# Tuning a minibinder against tubulin-specific chaperone A

The starting design is a 92-residue helical minibinder that lays its third helix across a helical face of tubulin-specific chaperone A from Xylaria bambusicola, with support from its second helix. The structures and binding outcomes here are all computed predictions, with no affinity measurements behind them.

Target: MPAPSPLVIATQSVQRLVKEDSYYRKELAQQTERVKKIEAELKTSPDSADGNAAFILKQEQKAVEETRGIFVPLRERIVEAMQRLEERIATAESEGAAADDIAQGNEALKLARDLKPPVA

Starting design: SEEEEEEEEKLARLEEEAAAELRREMARRLEERRRDGGMTEEEKEEVKRELFERAEALMDPVDEVAIGSERALKVKFRLYRLVFRLAEEARQ

Along binder helix 3, Leu73, Phe77, Tyr80 and Phe84 cover a strip running from the target's Tyr23 and Tyr24 to its Ile70 and Pro73. Binder Lys76 pairs with target Glu20, and binder Arg81 and Arg85 with target Glu66. From helix 2, Phe52 rests on target Ile70 and Pro73, while Glu56 pairs with target Arg77.

Each design makes substitutions in the template, the best binder so far, and is compared with it.

## Glu70 to Ile and Phe84 to Ala

Predicted affinity is essentially unchanged, so the starting design remains the template. Binder Ile70 touches target Tyr23 as the glutamate did. Ala84 gives up the ring's contacts with target Gly69, Ile70 and Pro73 and meets Glu66 instead, while binder Arg49 gains a salt bridge to target Glu76. The ring seems dispensable, unless other changes compensate.

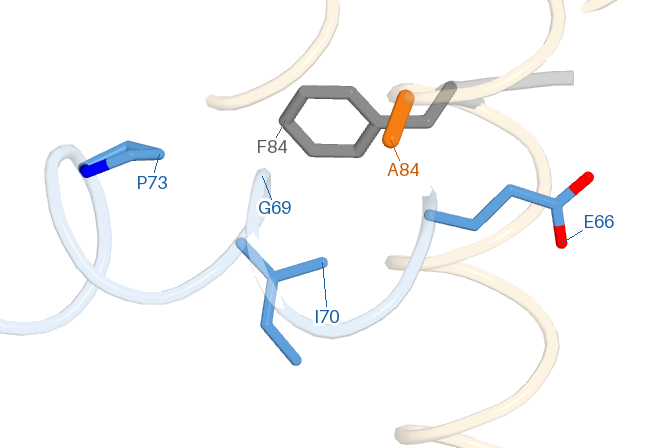
Phe84 to Ala near target Glu66, Gly69, Ile70 and Pro73, with the old side chain gray, the new one orange and target residues blue. Here and below, any dashes link polar atoms that lie close in one sampled model; the text goes by what most predictions agree on, which may be fewer bonds.

## Glu56 to Asp, Asp63 to Ser and Phe84 to Asp

Predicted affinity decreases sharply, and the binder cannot be placed reliably. In the template, these positions supply salt bridges to target Arg77 and Arg16 and cover a nonpolar patch. Putting a carboxylate on that patch may be costly, but any of the substitutions could contribute.

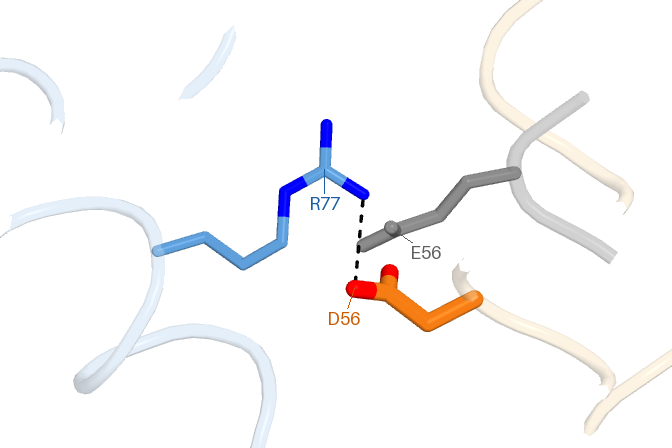
Glu56 to Asp beside target Arg77.

## Ser69 to Glu and Leu73 to Phe

Predicted affinity increases, and this design becomes the template. Near the start of helix 3, Glu69 forms a salt bridge with target Lys19, where serine had no lasting contact. Phe73 keeps leucine's contacts with target Lys19, Glu20 and Tyr23 and also reaches Arg16. Together, the charge pair and broader ring plausibly outweigh the loss of the binder loop's links to target Arg16 and Lys19.

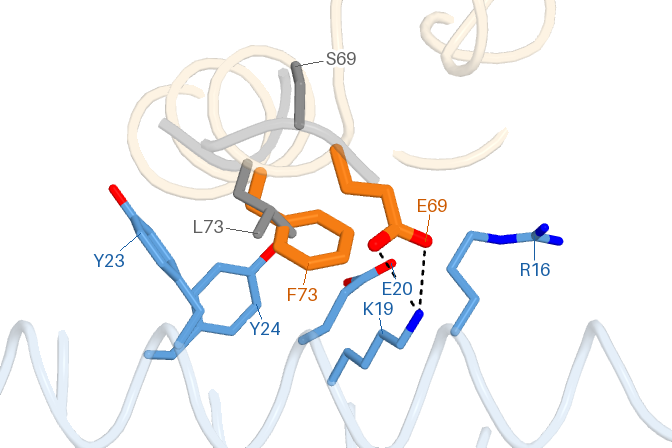
Leu73 to Phe and Ser69 to Glu near target Arg16, Lys19, Glu20, Tyr23 and Tyr24.

## Arg49 to Lys and Phe73 to Tyr

Predicted affinity holds about steady, and the template stays. On helix 2, Lys49 only grazes target Glu76, losing arginine's salt bridge. Tyr73 still covers target Lys19, Glu20 and Tyr23, though not Arg16, suggesting that either ring can serve.

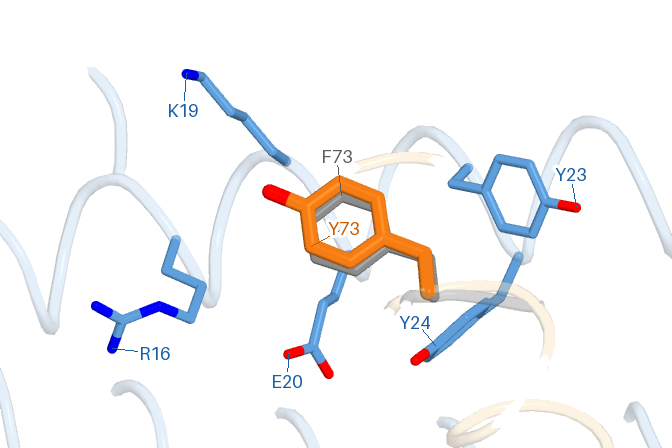
Phe73 to Tyr near target Arg16, Lys19, Glu20, Tyr23 and Tyr24.

## Phe52 to Asn, Tyr80 to Thr and Phe84 to Ser

A large decrease in predicted affinity follows. Asn52 scarcely reaches the target, Thr80 keeps target Ile70 but loses Tyr24, and Ser84 trades nonpolar contacts for a hydrogen bond to the backbone of target Glu66. Stripping so much aromatic surface from around target Ile70 probably costs more than that bond repays.

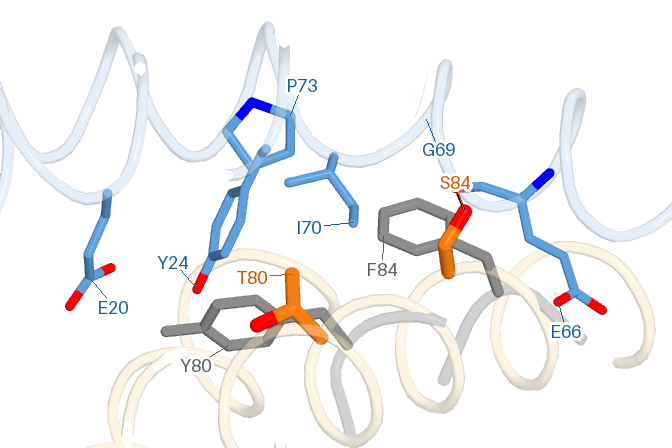
Phe84 to Ser and Tyr80 to Thr near target Glu20, Tyr24, Glu66, Ile70 and Pro73.

## Glu56 to Asp and Arg85 to Met

Here predicted affinity decreases steeply. Asp56 preserves the salt bridge to target Arg77, but uncharged Met85 cannot replace the one to target Glu66. That loss is a likely cause, although binder Phe52 also slips off target Ile70 and Leu74, so the shorter acid may contribute.

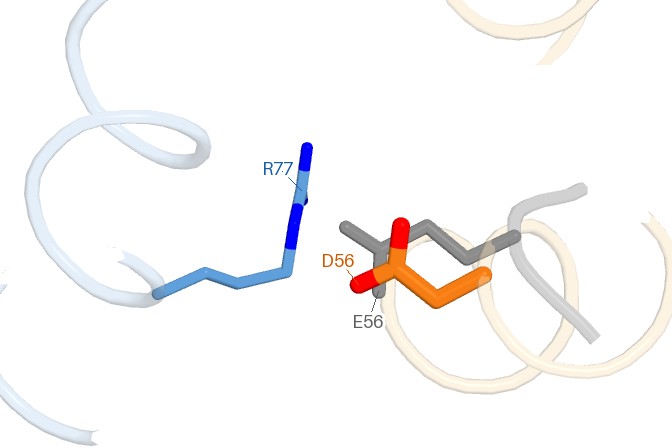
Glu56 to Asp next to target Arg77.

## Lys76 to Asn, Arg81 to Tyr and Phe84 to Gln

Predicted affinity decreases. Asn76 and Tyr81 replace salt bridges to target Glu20 and Glu66 with hydrogen bonds, while Gln84 leaves target Ile70 and Pro73 and bonds to the Glu66 backbone. Neutral partners seem to suit these acids less well, even though Asn76 removes a positive charge near target Arg16.

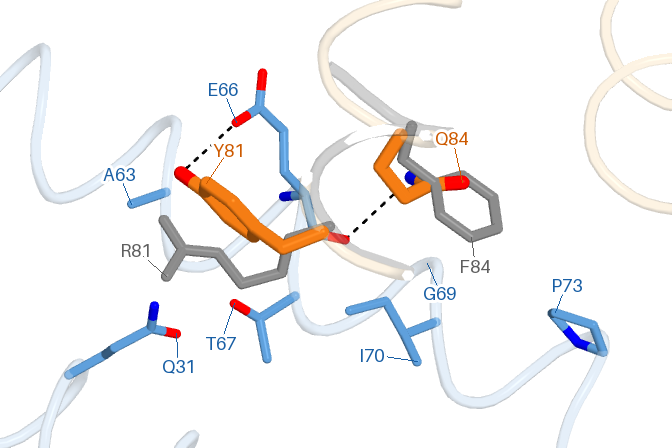
Arg81 to Tyr and Phe84 to Gln near target Ala63, Glu66, Ile70 and Pro73.

## Phe52 to Arg, Phe77 to Val and Phe84 to Trp

This combination brings a large decrease in predicted affinity. Binder Phe77 spans target Tyr24, Glu27, Thr67 and Ile70, whereas the short valine reaches only Tyr24. Arg52 and Trp84 both lose target Ile70 as well. An underfilled centre is a plausible explanation.

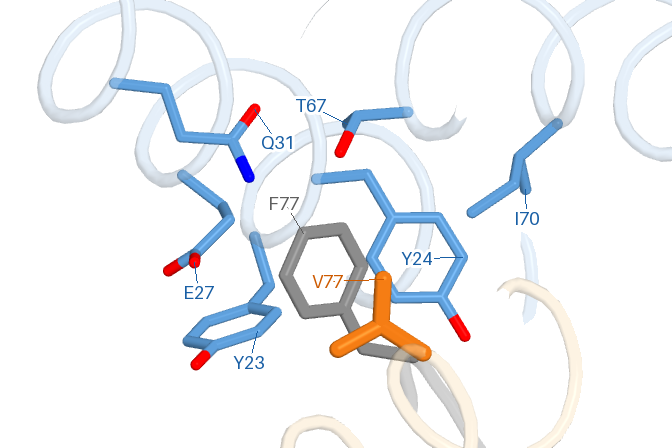
Phe77 to Val among target Tyr23, Tyr24, Glu27, Gln31, Thr67 and Ile70.

## Phe77 to Tyr and Arg85 to Leu

Predicted affinity decreases with this pair. Tyr77 keeps phenylalanine's contacts and adds hydrogen bonds to target Gln31 and Thr67, but Leu85 forfeits the salt bridge to target Glu66. The missing charge may be responsible, though burying a hydroxyl also has a cost.

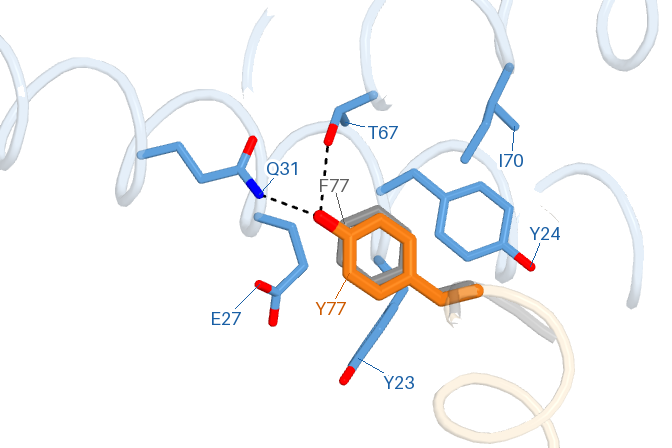
Phe77 to Tyr among target Tyr23, Tyr24, Glu27, Gln31, Thr67 and Ile70.

## Arg81 to Ser and Arg85 to Pro

The decrease in predicted affinity is large. Both new residues merely brush target Glu66, leaving it without its arginine partners. Proline also lacks the backbone hydrogen needed for helical bonding and may distort helix 3.

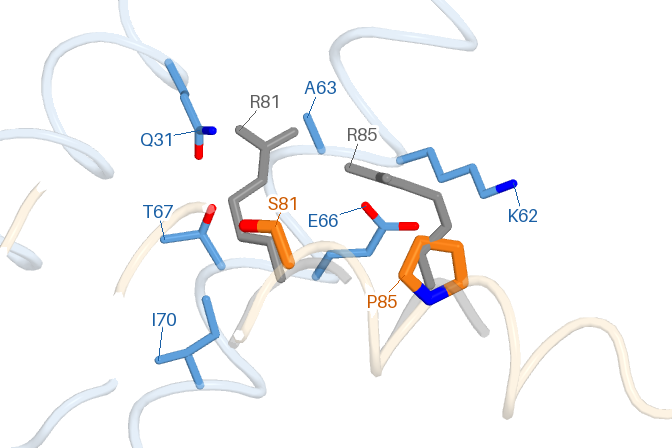
Arg81 to Ser and Arg85 to Pro near target Lys62, Ala63, Glu66, Thr67 and Ile70.

## Phe52 to Gln, Phe77 to Gly and Leu86 to Tyr

Predicted affinity decreases greatly. Gly77 offers only a backbone hydrogen bond to target Tyr24, and Gln52 retains only target Pro73. Binder position 86 has no lasting target contact in either form. Glycine probably both empties the central site and loosens the helix.

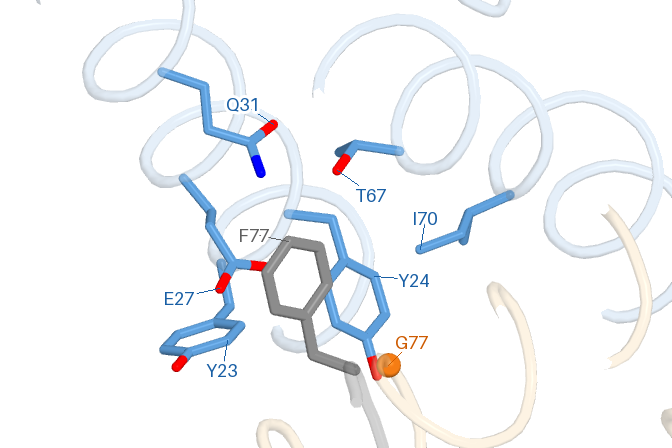
Phe77 to Gly among target Tyr23, Tyr24, Glu27, Gln31, Thr67 and Ile70.

## Phe73 to Glu and Arg81 to Tyr

Predicted affinity decreases heavily, with no dependable arrangement of the complex. Judging from the template, Glu73 would swap a ring for a negative charge beside target Glu20, and Tyr81 would remove a salt bridge to target Glu66. Both could hurt.

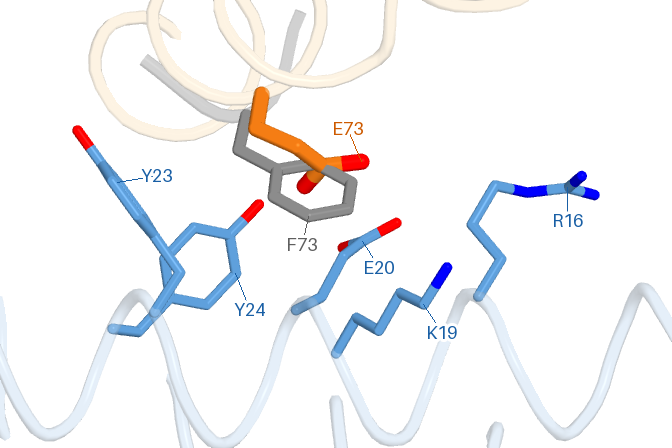
Phe73 to Glu, overlaid on the template's pose, near target Arg16, Lys19, Glu20, Tyr23 and Tyr24.

## Glu64 to Ser, Phe73 to Ser and Arg85 to Lys

These substitutions decrease predicted affinity by a wide margin. In the loop, Ser64 drops a faint contact with target Arg16. Ser73 touches only target Tyr23, and Lys85, although positive, fails to keep the salt bridge to target Glu66. Both ends of helix 3 appear to lose their grip.

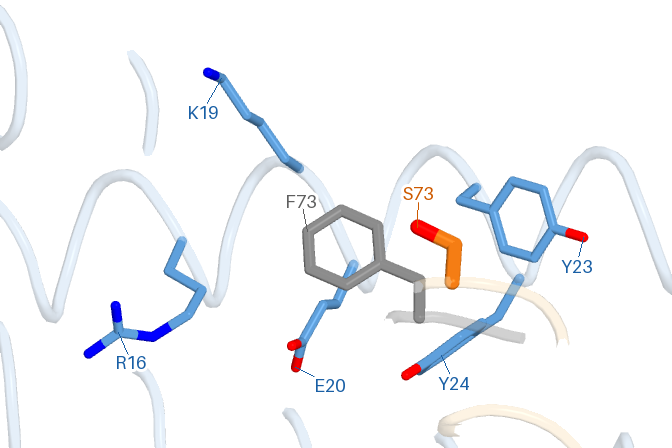
Phe73 to Ser near target Arg16, Lys19, Glu20, Tyr23 and Tyr24.

## Phe52 to Ile and Arg81 to Asn

Predicted affinity shows a large decrease. Ile52 keeps target Pro73 but loses Ile70 and Leu74. Short, neutral Asn81 gives up packing against target Ala63 and the salt bridge to Glu66, suggesting that arginine's reach and charge matter here.

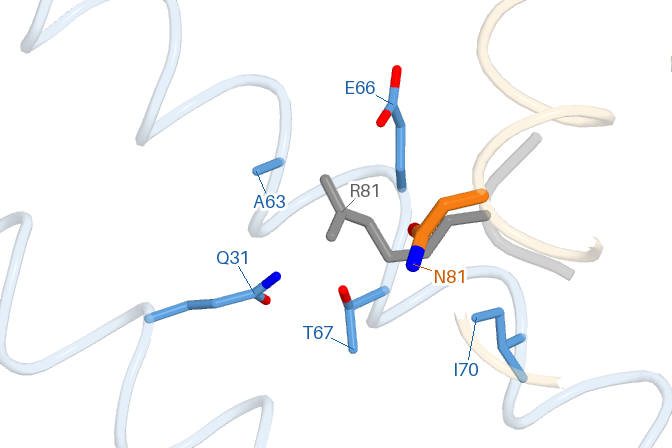
Arg81 to Asn near target Gln31, Ala63, Glu66, Thr67 and Ile70.

## Phe52 to Glu and Phe77 to Met

There is little change in predicted affinity, and the template is kept. Met77 reaches the same target residues as phenylalanine, so nonpolar bulk seems more important there than aromaticity. Glu52 retains only target Pro73, as Ile52 did, which points to Asn81 as the likelier problem in the previous design.

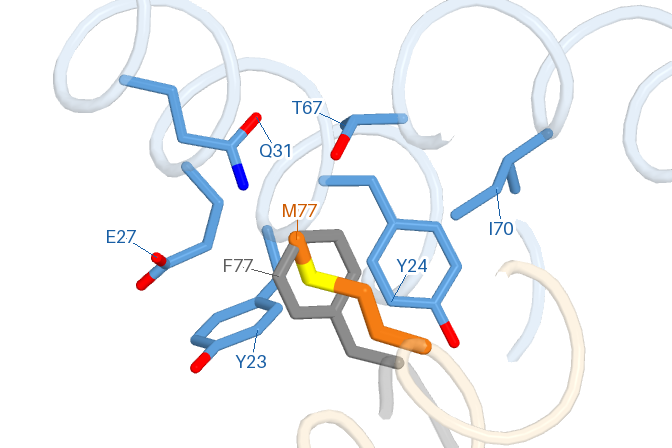
Phe77 to Met among target Tyr23, Tyr24, Glu27, Gln31, Thr67 and Ile70.

## Arg33 to Lys and Ala72 to Leu

Predicted affinity increases, making this the new template. Neither position, on helices 1 and 3 respectively, has a lasting target contact before or after. Binder Glu53 now leans on target Arg77, but the contacts do not clearly explain the gain.

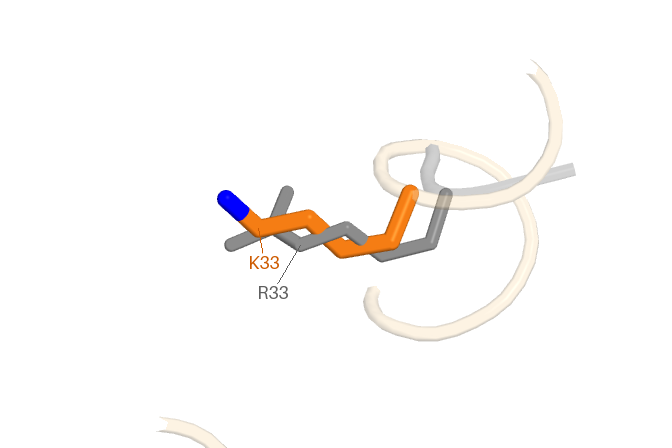
Arg33 to Lys, with no target residue near enough to show.

## Phe52 to Gln, Phe77 to Gly and Arg91 to Asp

The result is a decrease in predicted affinity. Gln52 again holds only target Pro73, Gly77 again vacates the central site, and binder Arg81 loses its salt bridge to target Glu66. Binder position 91 stays clear of the target. The missing side chain at 77 is the likeliest cause.

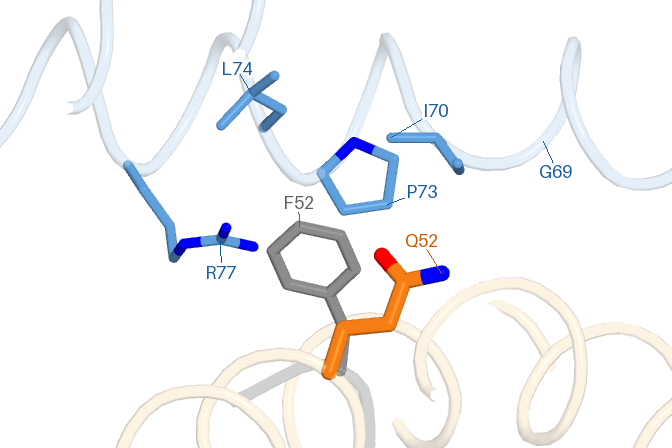
Phe52 to Gln near target Gly69, Ile70, Pro73, Leu74 and Arg77.

## Glu25 to Leu, Phe52 to Gln and Phe84 to Ala

Predicted affinity increases, and these substitutions are kept. Gln52 now hydrogen-bonds to target Arg77 and the backbone of target Ile70 and Leu74, which phenylalanine's ring cannot do. Ala84 sits against target Glu66 and Gly69, while binder Lys48 and Arg49 gain contact with target Pro73. Leu25, on helix 1, makes no lasting target contact. With Phe77 present and position 84 small, helix 2 may settle closer, though no substitution can take sole credit.

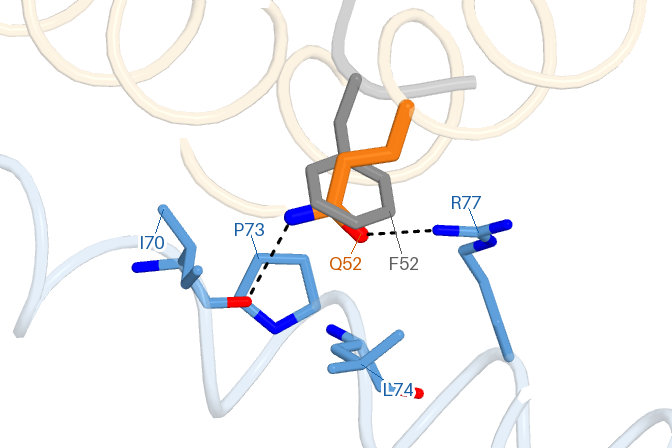
Phe52 to Gln near target Ile70, Pro73, Leu74 and Arg77.

## What the target wants from a binder

That last design is the best overall, with a confidently modelled interface and much higher predicted affinity than the start. It carries Glu25 to Leu, Arg33 to Lys, Phe52 to Gln, Ser69 to Glu, Ala72 to Leu, Leu73 to Phe and Phe84 to Ala.

Final design: SEEEEEEEEKLARLEEEAAAELRRLMARRLEEKRRDGGMTEEEKEEVKRELQERAEALMDPVDEVAIGEERLFKVKFRLYRLVARLAEEARQ

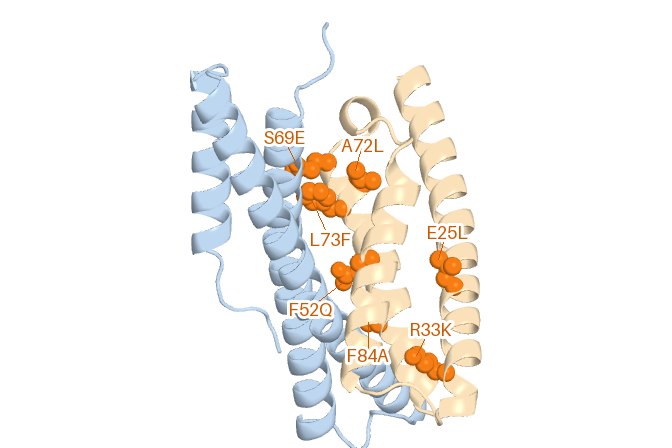
The final complex, with the target pale blue, the binder pale orange and the side chains changed from the start as orange spheres.

The predictions favor a well-filled centre on helix 3: an aromatic ring at binder position 73 against target Lys19, Glu20 and Tyr23, and Phe or Met at 77 between target Tyr24 and Ile70, with binder Tyr80 alongside.

Around that centre, they favor complementary charges: binder Arg81 and Arg85 for target Glu66, binder Lys76 for target Glu20, binder Glu69 for target Lys19 and binder Glu56 for target Arg77. Binder positions 52 and 84 need no ring, and the best design pairs a hydrogen-bonding Gln with a small Ala there.

Since substitutions were tested in groups, these preferences are inferences. They argue against small or acidic residues at binder position 73, Val or Gly at 77, and replacing either arginine that faces target Glu66.